# An antibody Fv against a Mop domain

The target is a Mop domain-containing protein, shown here as a sequence that may be just one domain.

Target: MTIKAINVRNQFKGVIKEIVEGEVVSEIDVQTASGIVTSVITTRSVRDLELRVGSEVIAFVKSTEVSIAKL

Starting antibody Fv, heavy and light: VH: QVHLVQSGAEVKEPGSSVTVSCKASGGSLRAYITSWVRQAPGQGLEWMGGISVRNDSTTSAQRFQGRVTFTADESTTTVYMDLSSLRSDDTAVYYCARSSAIAELDDSEVYYSYFFSWGQGTLVTVSS VL: EIVMTQSPATLSLSSGERATLSCRASKSVDTSLAWYQQKPGQAPRLLIQDASDRATGFSARFAGSGSGTEFTLTISSLQSEDSAIYYCQQYYSVLPLTFGQGTKVEIK

Predicted complex (target, then binder):
Amino acid sequence: MTIKAINVRNQFKGVIKEIVEGEVVSEIDVQTASGIVTSVITTRSVRDLELRVGSEVIAFVKSTEVSIAKL
Amino acid sequence: QVHLVQSGAEVKEPGSSVTVSCKASGGSLRAYITSWVRQAPGQGLEWMGGISVRNDSTTSAQRFQGRVTFTADESTTTVYMDLSSLRSDDTAVYYCARSSAIAELDDSEVYYSYFFSWGQGTLVTVSS
Amino acid sequence: EIVMTQSPATLSLSSGERATLSCRASKSVDTSLAWYQQKPGQAPRLLIQDASDRATGFSARFAGSGSGTEFTLTISSLQSEDSAIYYCQQYYSVLPLTFGQGTKVEIK
Repeated sequence: MTIKAINVRNQFKGVIKEIVEGEVVSEIDVQTASGIVTSVITTRSVRDLELRVGSEVIAFVKSTEVSIAKL
Repeated sequence: QVHLVQSGAEVKEPGSSVTVSCKASGGSLRAYITSWVRQAPGQGLEWMGGISVRNDSTTSAQRFQGRVTFTADESTTTVYMDLSSLRSDDTAVYYCARSSAIAELDDSEVYYSYFFSWGQGTLVTVSS
Repeated sequence: EIVMTQSPATLSLSSGERATLSCRASKSVDTSLAWYQQKPGQAPRLLIQDASDRATGFSARFAGSGSGTEFTLTISSLQSEDSAIYYCQQYYSVLPLTFGQGTKVEIK
């Protein structure tokens, strides 16, 4: 377990639009100014953070997980 | 709208220990990381470390390692800081402060950040 | 450890003037920088997160800017209730979290 300060440049404020709860993992759809951003976290984490539809959240994406395609 | 209420002021002898409590009104400890920050009279702010209940994880700043312990009681939504081997330069106001917990699928990392909520502070005076 | 240095130590201005507070980091902290306002006898209060995102409850007179190693807090029209000590704080990548030593803002 690594303990650090946050180092994530890509942050998207939004509101949870939908939670698709699985037994082990859950899909969280966050409505942001840039559209829907989807996260997959454990169902335990959904419960730990007390997330529900309507929760105000920030979705984080590490820079190394952003893909670029030229148009 | 998380309210953090700390225990009252303490006067301690050198060499003794102090425990400061920080009780949250409502909600779960697991949604947040609780840090402790102290401020000596007329001085600035110093981060001491903190606890993530959801990750079963604590950390302390190196200058306090061996002297500070953080614990929690989820049933009372209370976090505790225990500082031992007190000396006069430990005289300060001690604050608990909260950051949001960050969840990832992997959850192998615990992230500390800025403090959106602060307790009222607890003055600990170590007599000379 | 990342050292945060604030200047000036004290800023004494008249009501209505523009206050400019500087915060410098010893290493790049990207935009992982917060500002806090602390009035006498009170806990610090989050004012700015992520270098420029103003917290709920603070007037648009407060503006944060900067990235990397140089950051600025500007108060565009100083009011008497703005008299306080202001701290910057970095939360970038490694521990410990560190604060600047503070800038005291006074109204003449």

Numbering is sequential along each chain. The site includes the target's N-terminal stretch (M1 to R9), nearby strand residues (V40, I41, F60), K62, and a helix bearing S45, D48 and L49. Heavy CDR3 and light CDR3 flank the N-terminal strand, while heavy CDR1 and CDR2 face the helix.

All structures and binding outcomes here are computed, and none has been measured. Each mutant is compared with the incumbent, the best design so far. Antibody residues are labelled heavy or light, and unlabelled contact partners belong to the target.

## The polar edges of the site

Is the mutant with heavy D107->S and light D30->Y affinity-enhancing, affinity-reducing, or neutral?

Prediction: Affinity-reducing. Heavy D107 hydrogen-bonds to target S45, whereas the shorter serine finds no stable partner. Light Y30 rests against R9, giving up the aspartate's salt bridge. Either loss could contribute.

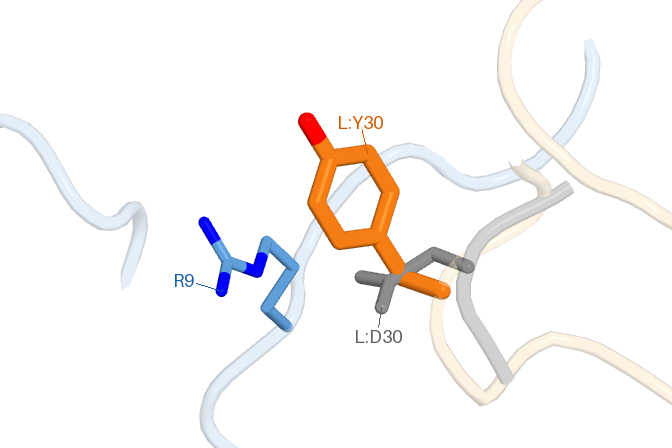
Light D30->Y beside target R9, with the old side chain gray, the new one orange and target residues blue. Dashes in these pictures mark polar contacts in a single prediction; the description keeps to bonds found in a majority of the models.

Would heavy N55->M, A103->I and S108->N, with light D30->Y, strengthen the grip on the target?

Prediction: No, they weaken it greatly. Light Y30 again trades a salt bridge for contact with R9, and the edited heavy positions keep their partners. However, the unedited heavy R54 loses hold of S45, D48 and L49. The bulkier heavy I103, lying against I41 and L49, may displace it, though no edit is isolated.

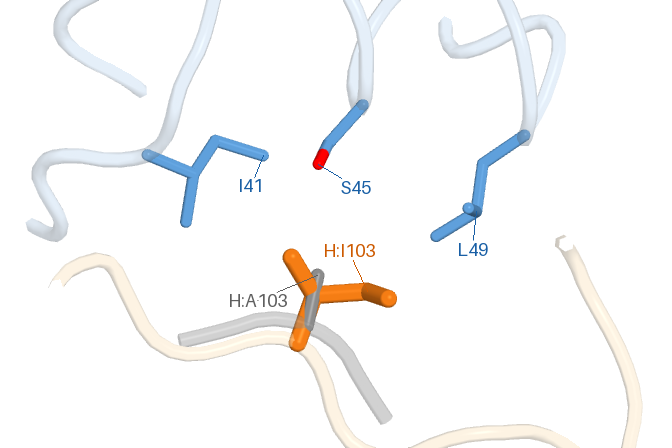
Heavy A103->I with target I41, S45 and L49.

Is light Y92->D with light S93->Y an improvement or a regression in binding?

Prediction: A regression. Light D92 hydrogen-bonds to N7, which the tyrosine simply leaned on. Light S93 pairs its backbone with A5 and I6, but Y93 drops that pairing and touches K4 instead. A large ring seems to fit poorly so close to the strand.

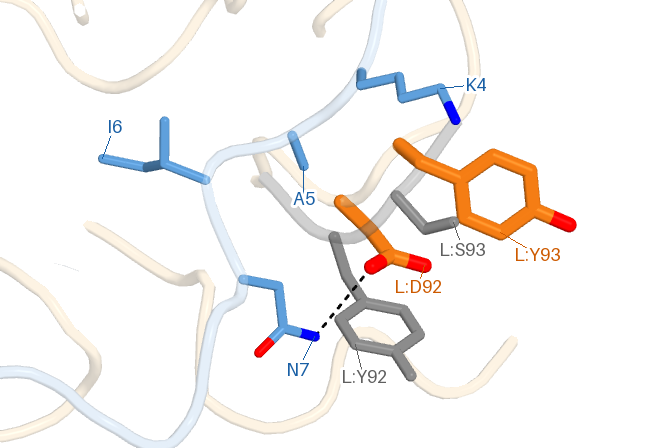
Light S93->Y and Y92->D with target K4, A5, I6 and N7.

## Facing the helix

How does the mutant with heavy G27->D, R54->K, S57->T and D107->Y classify: affinity-enhancing, affinity-reducing, or neutral?

Prediction: Strongly affinity-reducing, with no reliable bound arrangement. In the incumbent, heavy G27 and S57 only graze the target, while heavy R54 and D107 hydrogen-bond to S45 and R54 forms a salt bridge with D48. Lysine keeps the charge but lacks arginine's broad bonding group. Disturbed helix contacts are a plausible cause.

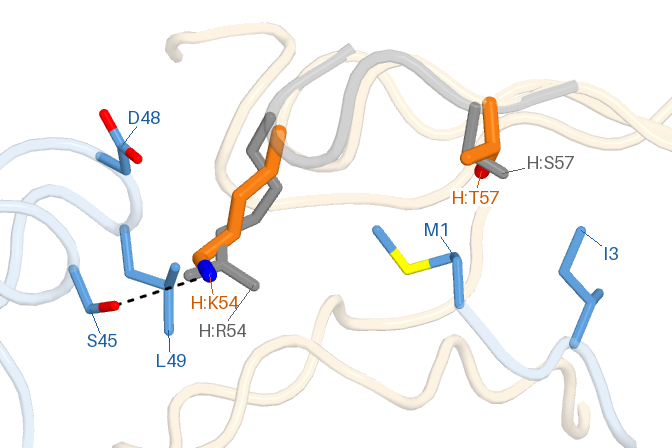
Heavy R54->K and S57->T with target M1, I3, S45, D48 and L49.

Would heavy R30->Q, R54->H, L105->A and E109->N tighten binding?

Prediction: No, they loosen it sharply. Heavy Q30 stays against D48, and heavy H54 hydrogen-bonds to the helix but forms no salt bridge. Heavy A105 keeps V40 and loses I41, while heavy N109 gives up salt bridges to K4 and K62. New bonds elsewhere, to T42 and R44, apparently cannot compensate.

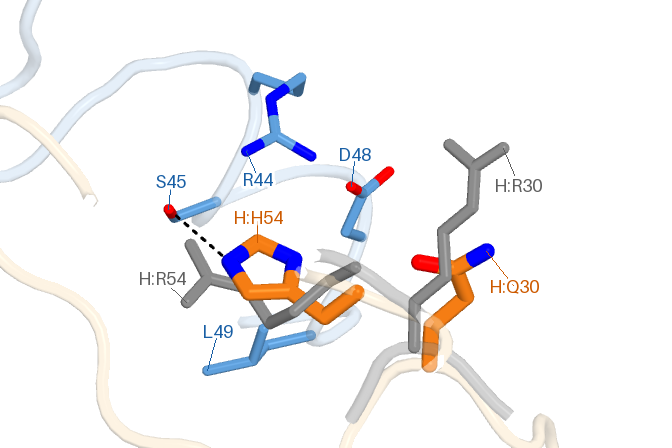
Heavy R54->H and R30->Q with target R44, S45, D48 and L49.

## Along the N-terminal strand

For binding, is heavy V110->A with light L95->S a step forward or back?

Prediction: A step back. Heavy A110 retains backbone bonds to T2 and K4 but loses the valine's contact with M1 and I3. Light L95 covers I3, K4 and A5, whereas serine makes no lasting contact. Light S93 also loses its backbone pairing. The strand appears to need nonpolar cover as well as hydrogen bonds.

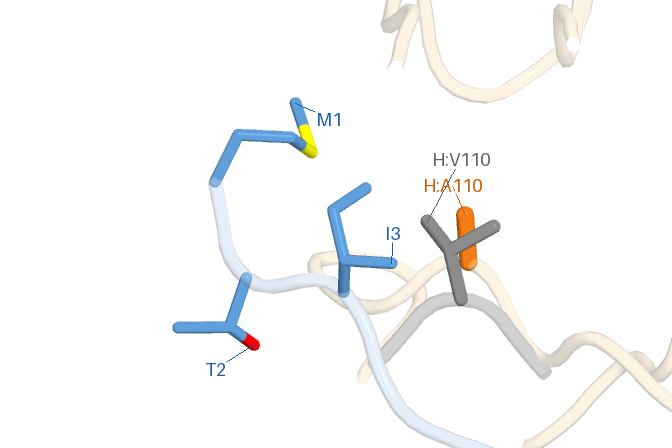
Heavy V110->A with target M1, T2 and I3.

Is the mutant with heavy A103->M and light L95->P affinity-enhancing, affinity-reducing, or neutral?

Prediction: Strongly affinity-reducing, and the complex cannot be modelled with confidence. Methionine may crowd the space that heavy A103 fills against I41 and L49. Proline removes the leucine's reach over I3 to A5 and may bend light CDR3.

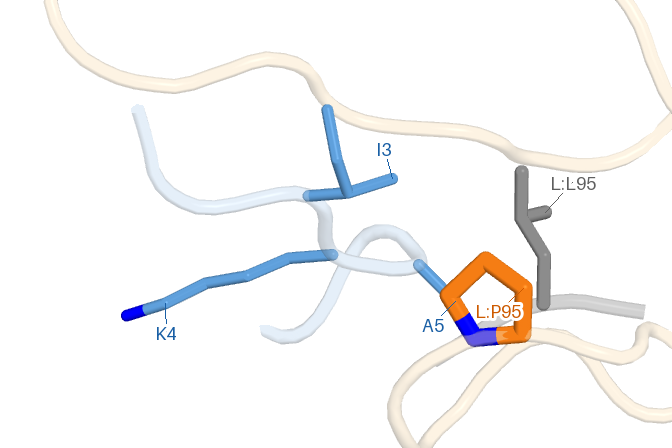
Light L95->P with target I3, K4 and A5.

Would heavy G27->A and S113->L, with light Y91->N and S93->G, strengthen the grip?

Prediction: No, they weaken it severely, leaving no dependable binding geometry. Heavy G27 is peripheral, but heavy S113 and light Y91 both touch I6 in the incumbent, and light S93 bonds to its backbone. Reshaping the surroundings of I6 and loosening the loop with glycine could explain the result.

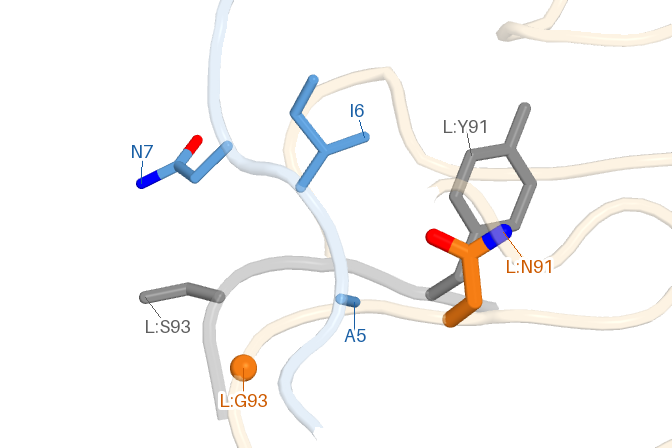
Light S93->G and Y91->N with target A5, I6 and N7.

Is heavy R30->G with light Y91->H an improvement or a regression in binding?

Prediction: A large regression. Heavy G30 merely brushes D48, which the arginine lay against. Light H91 stays on I6 and adds hydrogen bonds to its backbone, but light S93 loses its own bond there and light L95 leaves I3. The new bonds seem to come at the neighbours' expense.

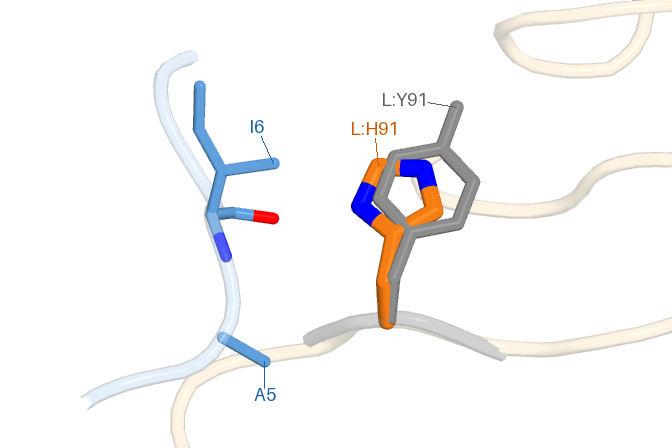
Light Y91->H with target A5 and I6.

Do heavy R54->T, T59->L and Y112->I, with light D30->E, enhance affinity, reduce it, or leave it unchanged?

Prediction: They reduce it greatly, and no trustworthy complex emerges. Threonine cannot reproduce the salt bridge from heavy R54 to D48. Heavy T59 and Y112 both touch I3 in the incumbent, and Y112 pairs with the backbone of K4 and I6. Light E30 preserves the charge that faced R9. With helix and strand contacts edited together, the cause is unresolved.

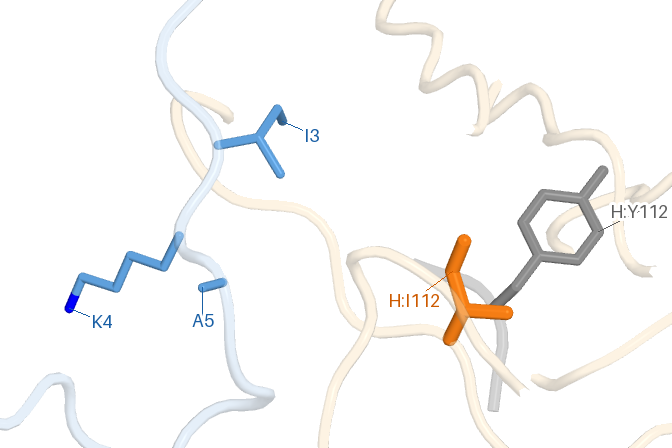
Heavy Y112->I with target I3, K4 and A5.

Would heavy R54->A with light S93->Y make the antibody hold more tightly?

Prediction: No, the hold is far weaker, and the bound position is uncertain. Alanine removes the side chain that bonds to S45 and D48, while light Y93 has already accompanied a loss of strand pairing. The two edits probably undermine separate anchors.

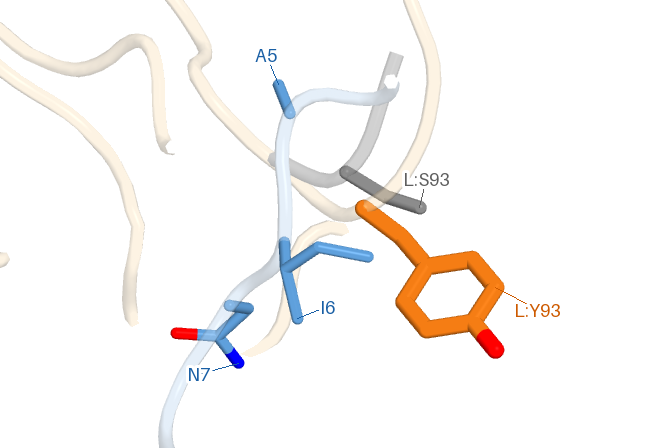
Light S93->Y with target A5, I6 and N7.

Is heavy S108->R with heavy V110->I an improvement or a regression in binding?

Prediction: Neither; it performs on par. Heavy position 108 bonds to T2 through its backbone, which arginine does equally well. Heavy I110 preserves the valine's backbone pairing and its cover of M1 and I3. Heavy N55 slips off M1 and heavy S113 off I6, with little net effect.

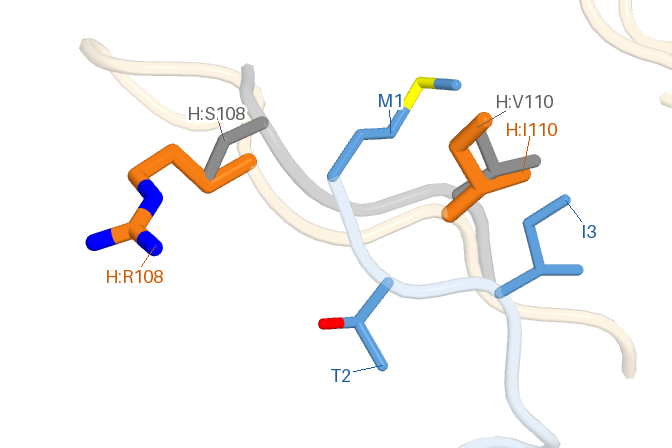
Heavy V110->I and S108->R with target M1, T2 and I3.

Is the mutant with heavy E109->N and light S93->N affinity-enhancing, affinity-reducing, or neutral?

Prediction: Affinity-enhancing, so both edits enter the incumbent. Light N93 keeps the backbone pairing with A5 and I6 and adds a hydrogen bond to N7, a good match for a compact amide. Heavy N109 exchanges salt bridges with K4 and K62 for a hydrogen bond and close contact with K4. Those salt bridges appear dispensable, although neither edit can claim the gain alone.

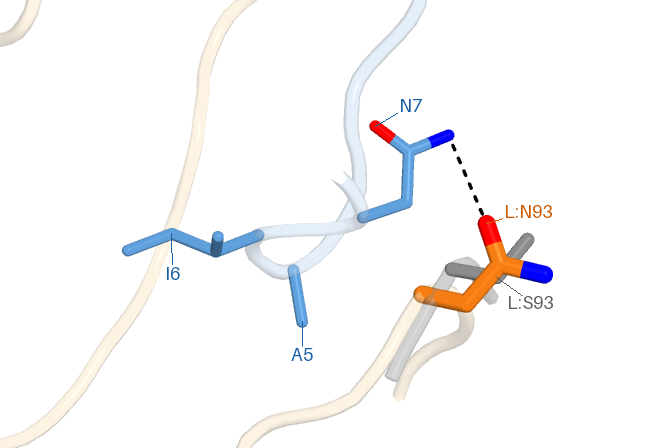
Light S93->N with target A5, I6 and N7.

## The heavy CDR3 loop and the rim

Would heavy E104->K, L105->R, D107->F and S113->Y strengthen the new incumbent's grip?

Prediction: No, they weaken it greatly. Heavy K104 loses the salt bridge to K62, and heavy R105 keeps V40 but loses I41. Heavy F107 lies against R44 instead of bonding to S45, while heavy Y113 stays on I6. Heavy A103 and V110 also lose nonpolar contacts. Added positive charge probably suits neither the lysine nor the hydrophobic patch.

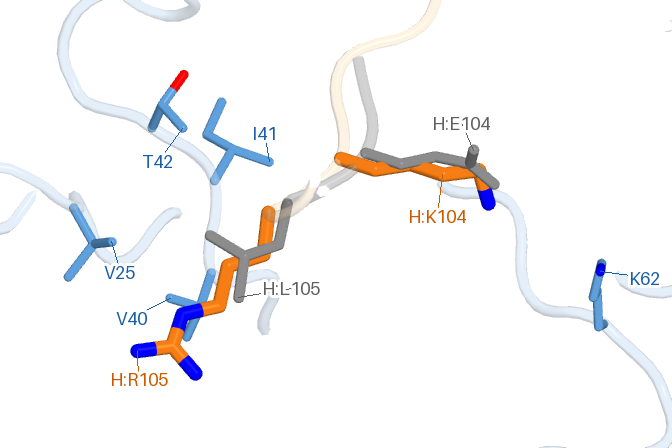
Heavy L105->R and E104->K with target V25, V40, I41, T42 and K62.

Are heavy S57->A and S108->R, with light D30->W and D53->E, an improvement or a regression in binding?

Prediction: An improvement, and all four edits join the incumbent. Light E53 keeps the salt bridge to K13 and, being longer, also lies against it. Light W30 replaces a salt bridge with ring contact on R9, as tyrosine did in poorer mutants, so that exchange alone does not explain the gain. Heavy A57 remains marginal, and heavy R108 keeps the backbone bond to T2. Elsewhere, heavy Y111 reaches V8 and light Y91 loses a backbone bond to I6. The credit cannot be divided.

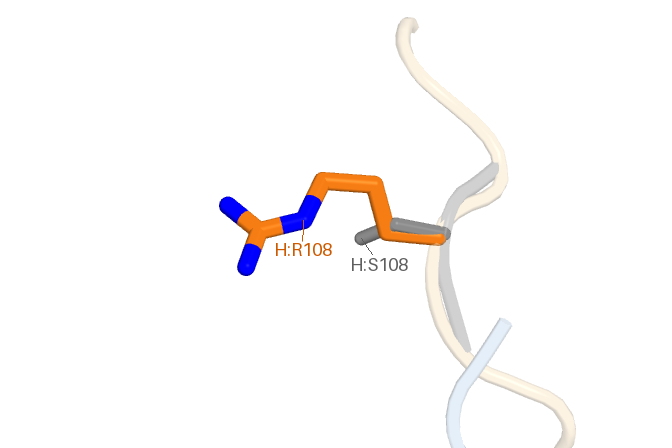
Heavy S108->R, with no target residue near enough to be drawn.

## What this target wants

The best design overall carries heavy S57->A, S108->R and E109->N with light D30->W, D53->E and S93->N. It is predicted to bind better than the start, through a confidently modelled interface.

Final design: VH: QVHLVQSGAEVKEPGSSVTVSCKASGGSLRAYITSWVRQAPGQGLEWMGGISVRNDATTSAQRFQGRVTFTADESTTTVYMDLSSLRSDDTAVYYCARSSAIAELDDRNVYYSYFFSWGQGTLVTVSS VL: EIVMTQSPATLSLSSGERATLSCRASKSVWTSLAWYQQKPGQAPRLLIQDASERATGFSARFAGSGSGTEFTLTISSLQSEDSAIYYCQQYYNVLPLTFGQGTKVEIK

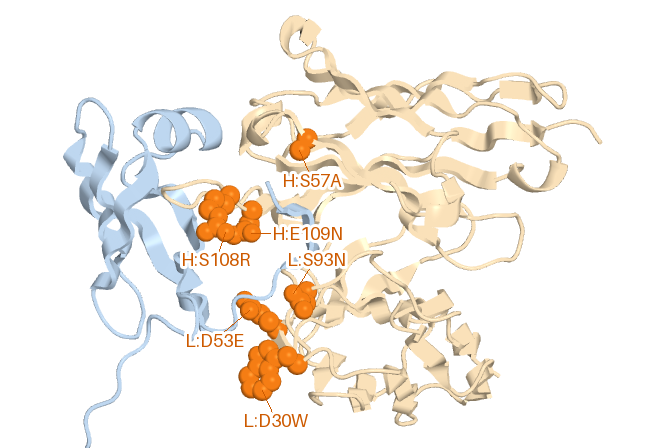
The whole final complex, with the target pale blue, the antibody pale orange and side chains that differ from the start as orange spheres.

Since every mutant combines edits, these preferences are inferences. The predictions favor backbone pairing along target T2 to I6, supplied by heavy positions 108, 110 and 112 and a compact polar residue, such as asparagine, at light 93. They favor nonpolar cover for that strand from valine or isoleucine at heavy 110, leucine at light 95, and tyrosines at heavy 111, heavy 112 and light 91.

At the helix, they favor arginines at heavy 30 and 54 facing D48, and aspartate at heavy 107 facing S45. Nearby, they favor a small heavy A103, a hydrophobic heavy L105 on V40 and I41, and an acidic heavy E104 by K62. The rim is more permissive, accepting varied side chains at heavy 108, a neutral heavy 109, tryptophan against R9 and glutamate against K13.

The predictions argue against replacing heavy R54, enlarging heavy A103, putting tyrosine at light 93, stripping nonpolar cover from the strand, or adding positive charge at heavy 104 and 105.